# Editing an antibody against a RelE/ParE family toxin

The target is a RelE/ParE family toxin, or possibly one domain of it, from a type II toxin-antitoxin system of Alphaproteobacteria.

Target sequence: MQPPVNVLQACFYMSKSGRQPVREWLLEMTREDRPTIGEDIKTLEYCWPVGMPRCRAIKGVRHMYEVRSNISDGRTARVLFLLNGGQMVLLHGFLK

The site spans the target's Arg23 to Lys42, two highly charged helical stretches joined by a loop of Thr30, Arg31 and Glu32. The binder is an antibody Fv, numbered sequentially along each chain.

Starting design: VH: EVQLEQSGAELMKPGASVKISCKATGYSLTKYDMEWIKQRPGHSLEWIGEIYLGLNLIYYNEKVKGKVTFTADASSNTAYMQLSSLTSEDSAVYYCARTSKSGMYWGQGTTLTVSS VL: DIELTQSPATLSVTPGDSVSLSCRASQSVENRLHWYQQKSHESPRLLIKYASTLQSGIPSRFSGSGSGTDFTLSINSVETEDFGVYFCQQDYGRTITFGGGTKLDIK

All structures and outcomes here are computed predictions, plausible but untested by experiment.

## Heavy-chain T99V

Thr99, in CDR-H3, had no lasting contact with the target. For the complex, T99V was predicted to be an affinity-neutral change. Valine only grazed the target's Arg31, apparently too lightly to matter, and was not kept.

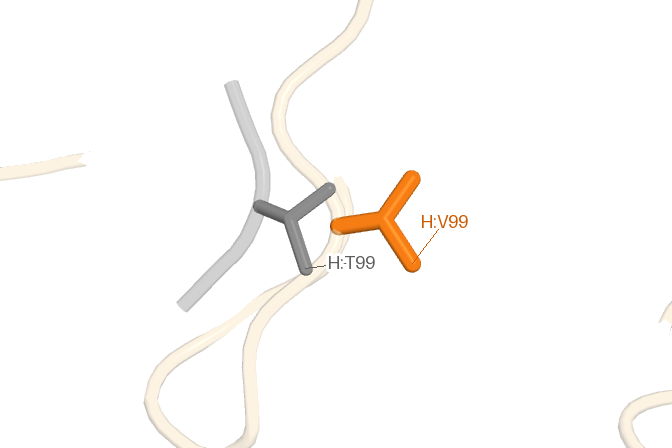
Heavy-chain T99V, with the old side chain gray and the new one orange; target residues, blue in these close-ups, are too distant to appear here. Throughout, dashed lines are the polar contacts of just the one model drawn; a bond that most other predictions lack is treated as absent in the text.

## Heavy-chain E35K/Y52M/L57P

Glu35 formed a salt bridge with the target's Arg31, Tyr52 lay against its Pro35 and Gly38, and Leu57 against its Phe12, Arg23, Leu26 and Arg34. The edits probably left the binder binding far less tightly. No reliable complex emerged. Lysine facing arginine may have been repelled, though any of the edits could be responsible.

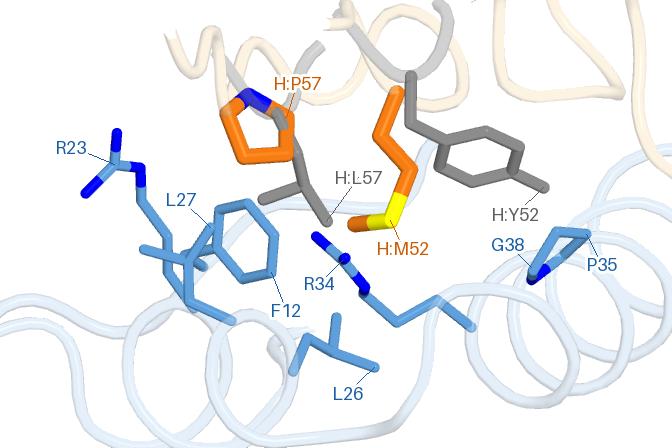
Heavy-chain L57P and Y52M with the target's Phe12, Arg23, Arg34 and Pro35.

## Heavy-chain E35D/L55F

Glu35 paired with the target's Arg31, while Leu55 touched its Gly38 and Ile41. Predicted affinity turned out lower. Aspartate kept the salt bridge, phenylalanine also reached the target's Phe12 and Lys42, and heavy-chain Gly54 gained a backbone hydrogen bond. However, heavy-chain Ile58 lost its own to the target's Arg23, suggesting that CDR-H2 had shifted.

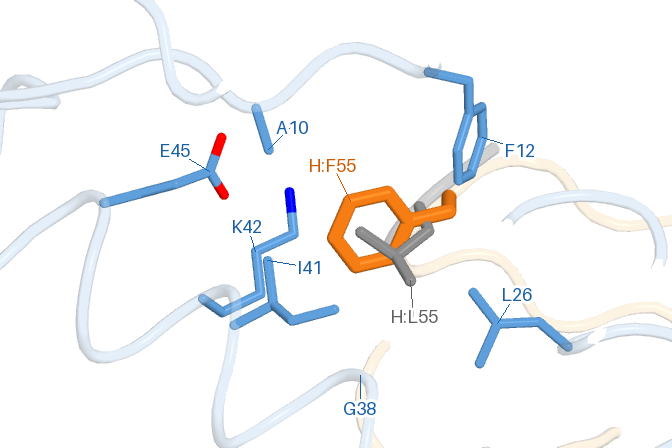
Heavy-chain L55F with the target's Phe12, Gly38, Ile41 and Lys42.

## Heavy-chain Y32W/L57F

Tyr32 brushed the target's Pro35, and Leu57 nestled among its Phe12, Arg23, Leu26 and Arg34. This pair was modelled as strongly affinity-reducing. The binder could not be placed reliably, perhaps because one or both larger rings lacked room.

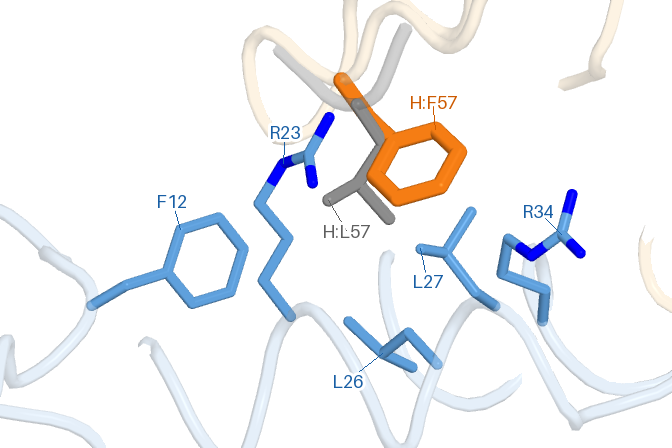
Heavy-chain L57F with the target's Phe12, Arg23, Leu26 and Arg34.

## Heavy-chain G54H/Y59F and light-chain I96L

Gly54 grazed the target's Lys42, Tyr59 touched its Leu27, and Ile96 its Arg31. The binder was expected to bind less tightly afterward. Histidine hydrogen-bonded to the target's Glu45 and Gly38 backbone, and Leu96 still met Arg31. But Phe59 let go of Leu27 and heavy-chain Leu55 of Gly38, losses that may have outweighed the new bonds.

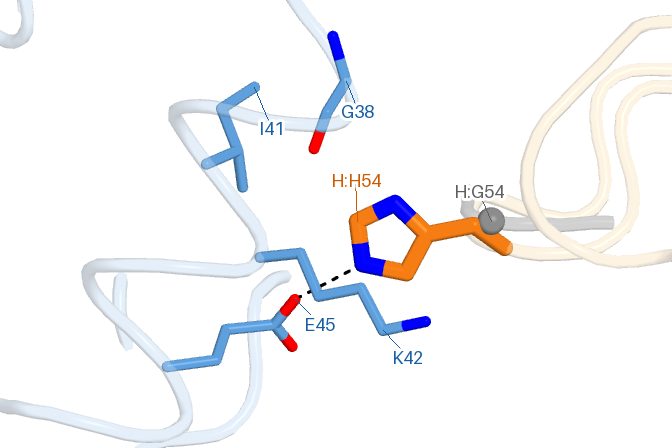
Heavy-chain G54H with the target's Gly38, Lys42 and Glu45.

## Light-chain R32E

Arg32, in CDR-L1, formed a salt bridge with the target's Glu32. Computed affinity turned out far lower, and the model found no dependable binding mode. This single edit likely turned attraction into repulsion. The starting design remained the best design so far.

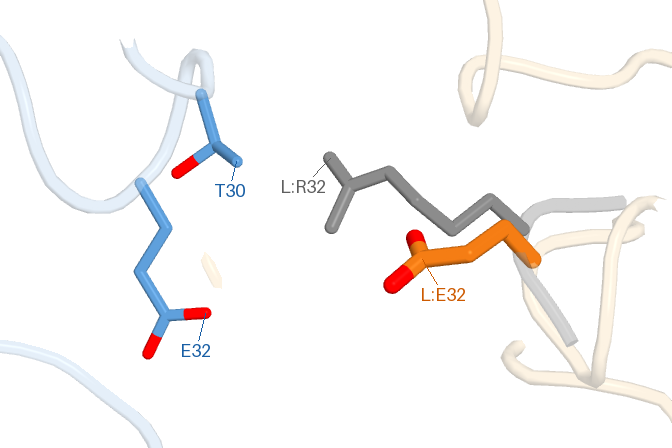
Light-chain R32E with the target's Thr30 and Glu32.

## Heavy-chain D33W and light-chain D91Q

Asp33 formed a salt bridge with the target's Arg34, and Asp91 just reached its Arg31. The variant was predicted to be sharply affinity-reducing. No credible complex formed. Tryptophan may have crowded the arginines, but its effect was not separated from glutamine's.

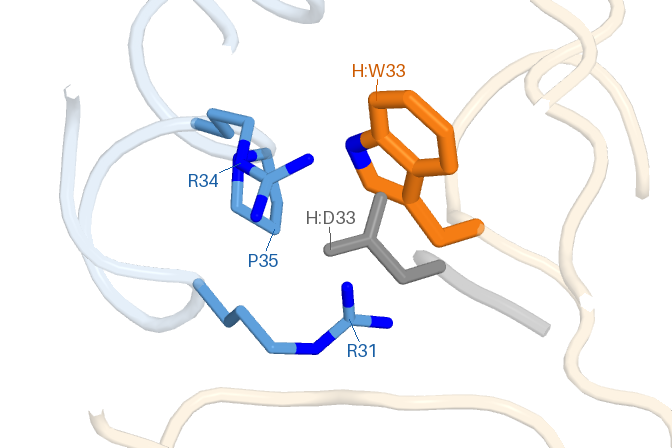
Heavy-chain D33W with the target's Arg31, Arg34 and Pro35.

## Heavy-chain L55I

Leu55 rested against the target's Gly38 and Ile41. L55I probably left the binder binding more tightly, and this variant became the best design so far. Isoleucine touched only Gly38, and heavy-chain Leu57 lost the target's Leu26. However, heavy-chain Tyr52 gained a hydrogen bond to the target's Pro35 backbone, and light-chain Arg94 a salt bridge to its Glu24. The benefit may have come from a subtle reseating of the binder.

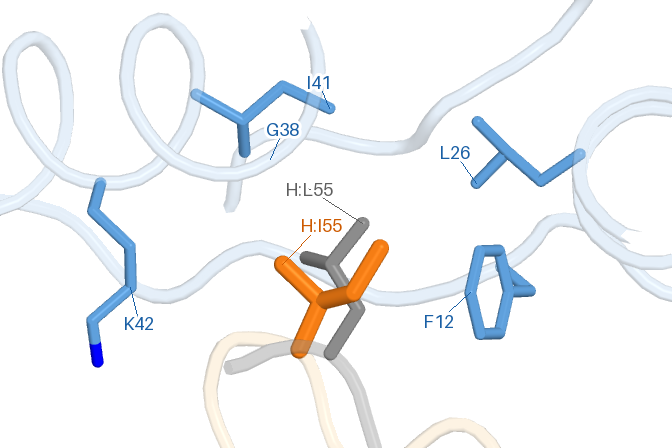
Heavy-chain L55I with the target's Gly38, Ile41 and Lys42.

## Heavy-chain K31Y/D33T/Y52F

Lys31 and Asp33 formed salt bridges with the target's Glu39 and Arg34, respectively, and Tyr52 hydrogen-bonded to its Pro35 backbone. Modelled affinity turned out much lower. The binder's placement became uncertain, so the cause was unclear, although removing these polar links together may have been too costly.

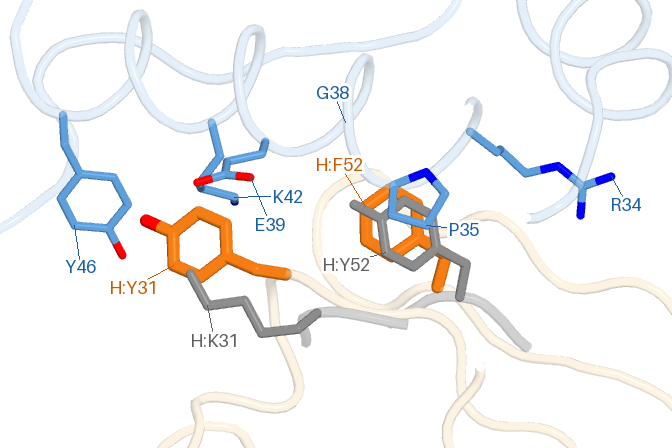
Heavy-chain Y52F and K31Y with the target's Arg34, Pro35 and Glu39.

## Heavy-chain D33V and light-chain E30S

Asp33 paired with the target's Arg34, while Glu30 made no sustained contact. Together the edits were predicted to be affinity-enhancing, and both were carried forward alongside L55I. Valine traded the salt bridge for packing against the target's Arg31 and Pro35. Ser30 stayed clear, while light-chain Arg94 gained a hydrogen bond to the target's Glu24 backbone. Snug nonpolar contact may have helped, as may removing an acid from a loop facing the target's Glu32.

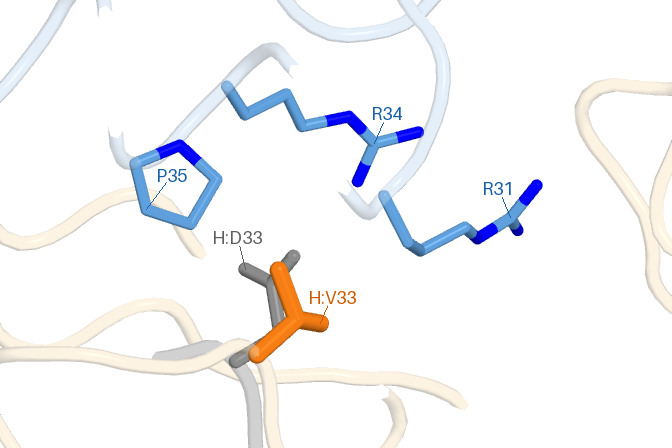
Heavy-chain D33V with the target's Arg31, Arg34 and Pro35.

## Heavy-chain Y52F/G54L/T99V

Tyr52 hydrogen-bonded to the target's Pro35 backbone, Gly54 skimmed its Lys42, and Thr99 its Arg31 and Glu32. The variant probably bound about as tightly as the best design so far, and was not kept. Leucine lay along the target's Gly38, Glu39 and Lys42, and valine settled against its loop. Phenylalanine kept the ring contacts without the hydrogen bond, and heavy-chain Lys31 lost its salt bridge to Glu39. Gains and losses seemingly cancelled.

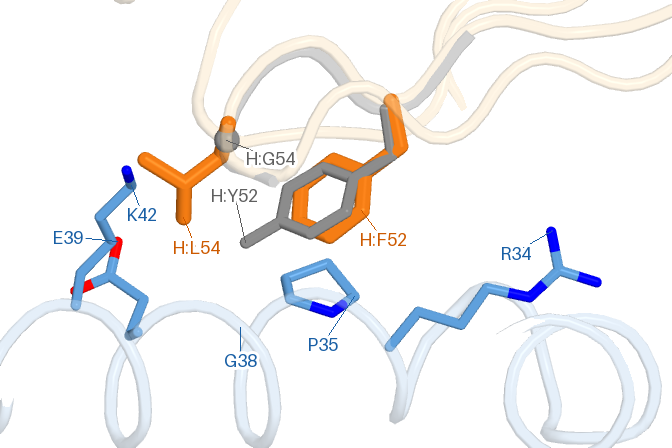
Heavy-chain Y52F and G54L with the target's Pro35, Gly38, Glu39 and Lys42.

## Heavy-chain E50K/L57T/I58T

Glu50 bridged the target's Arg31 and Arg34, Leu57 touched its Arg23 and Leu27, and Ile58's backbone hydrogen-bonded to Arg23. Predicted affinity fell steeply, and no trustworthy complex remained. Lysine beside two arginines was a plausible cause, though it was not tested alone.

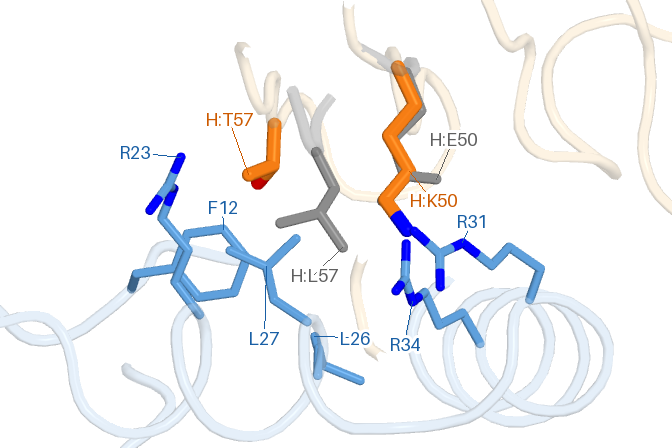
Heavy-chain E50K and L57T, overlaid on the earlier design's pose, with the target's Arg23, Arg31 and Arg34.

## Light-chain R94W

Arg94, in CDR-L3, formed salt bridges with the target's Glu24 and Glu28 and touched its Leu27 and Arg31. R94W was computed to be a strongly affinity-reducing change. Tryptophan retained the Leu27 contact and a backbone hydrogen bond to Arg31, but lost all links to the glutamates. Positive charge evidently mattered more here than bulk.

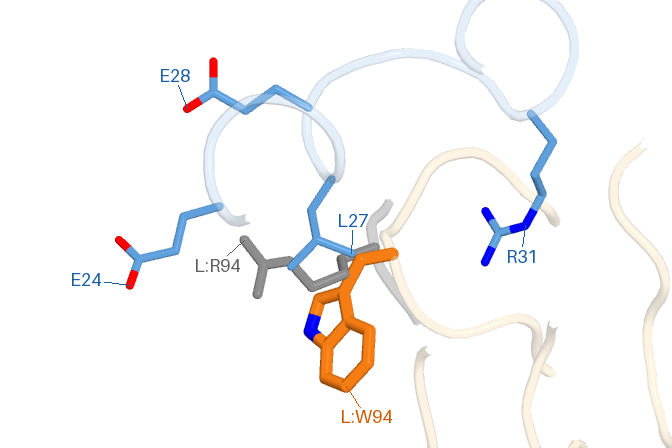
Light-chain R94W with the target's Glu24, Leu27, Glu28 and Arg31.

## Heavy-chain G54L/I55L/S102D

Gly54 grazed the target's Lys42, Ile55 touched its Gly38, and Ser102 had no persistent contact. These edits probably tightened binding, and gave a new best design so far. Leu54 lay against the target's Glu39 and Lys42, the restored Leu55 kept Gly38, and Asp102 stayed clear. Heavy-chain Tyr52 and Leu57 both gained contact with the target's Arg34, while heavy-chain Lys31 stopped packing against Glu39. Broader packing may have helped, perhaps paying off now because Tyr52 was intact, but no edit was isolated.

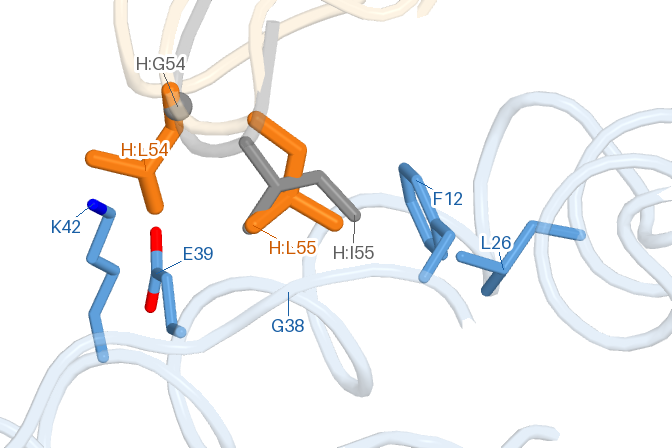
Heavy-chain I55L and G54L with the target's Gly38, Glu39 and Lys42.

## Heavy-chain V33K and light-chain Y50R/G93S

Val33 touched the target's Arg31 and Pro35, Tyr50 hydrogen-bonded to its Glu32, and Gly93's backbone to Arg31. Modelled affinity turned out far lower, leaving no convincing complex, and the edits were dropped. Lysine near the target's arginines was one suspect among the three.

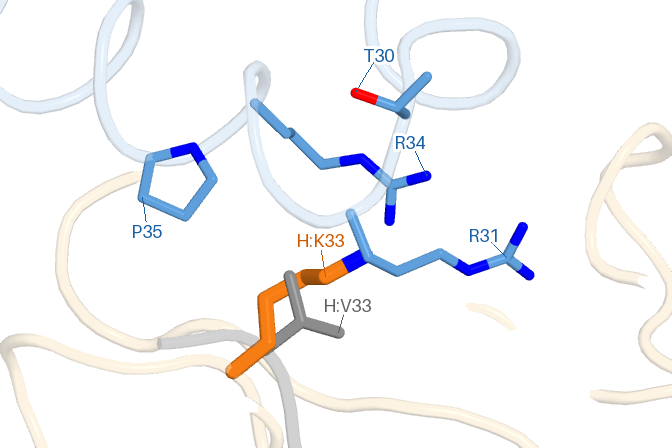
Heavy-chain V33K, overlaid on the earlier design's pose, with the target's Arg31, Arg34 and Pro35.

## What this target wants from a binder

The best design overall carried heavy-chain D33V/G54L/S102D and light-chain E30S. It had a confidently modelled interface and was predicted to bind far more tightly than the start.

Final design: VH: EVQLEQSGAELMKPGASVKISCKATGYSLTKYVMEWIKQRPGHSLEWIGEIYLLLNLIYYNEKVKGKVTFTADASSNTAYMQLSSLTSEDSAVYYCARTSKDGMYWGQGTTLTVSS VL: DIELTQSPATLSVTPGDSVSLSCRASQSVSNRLHWYQQKSHESPRLLIKYASTLQSGIPSRFSGSGSGTDFTLSINSVETEDFGVYFCQQDYGRTITFGGGTKLDIK

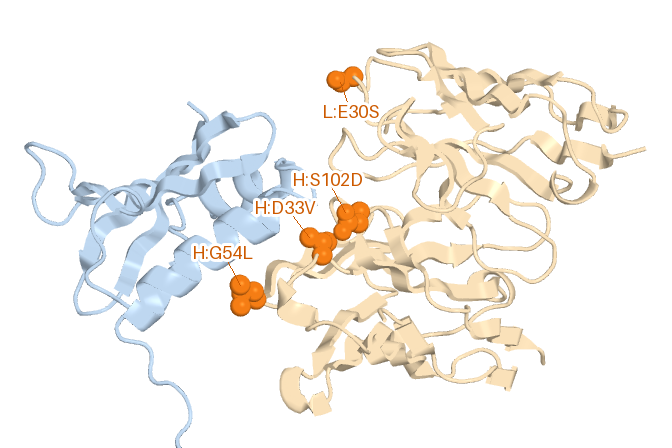
The final complex, with the target pale blue, the binder pale orange and side chains that differ from the start as orange spheres.

The predictions favor matched charges: heavy-chain Glu35 against the target's Arg31, heavy-chain Glu50 against its Arg31 and Arg34, light-chain Arg32 against its Glu32, and light-chain Arg94 against its Glu24 and Glu28. The two light-chain arginines have the clearest support, since each was edited alone.

Around these, the predictions favor moderately sized nonpolar side chains in the heavy chain: valine at 33, leucine at 54 and 57, and leucine or isoleucine at 55, with tyrosines at 52 and 59 lying against the target's helices. They disfavor reversing the paired charges and, on evidence from combined edits only, placing lysine at heavy-chain 33 or large rings at heavy-chain 33, 55 or 57.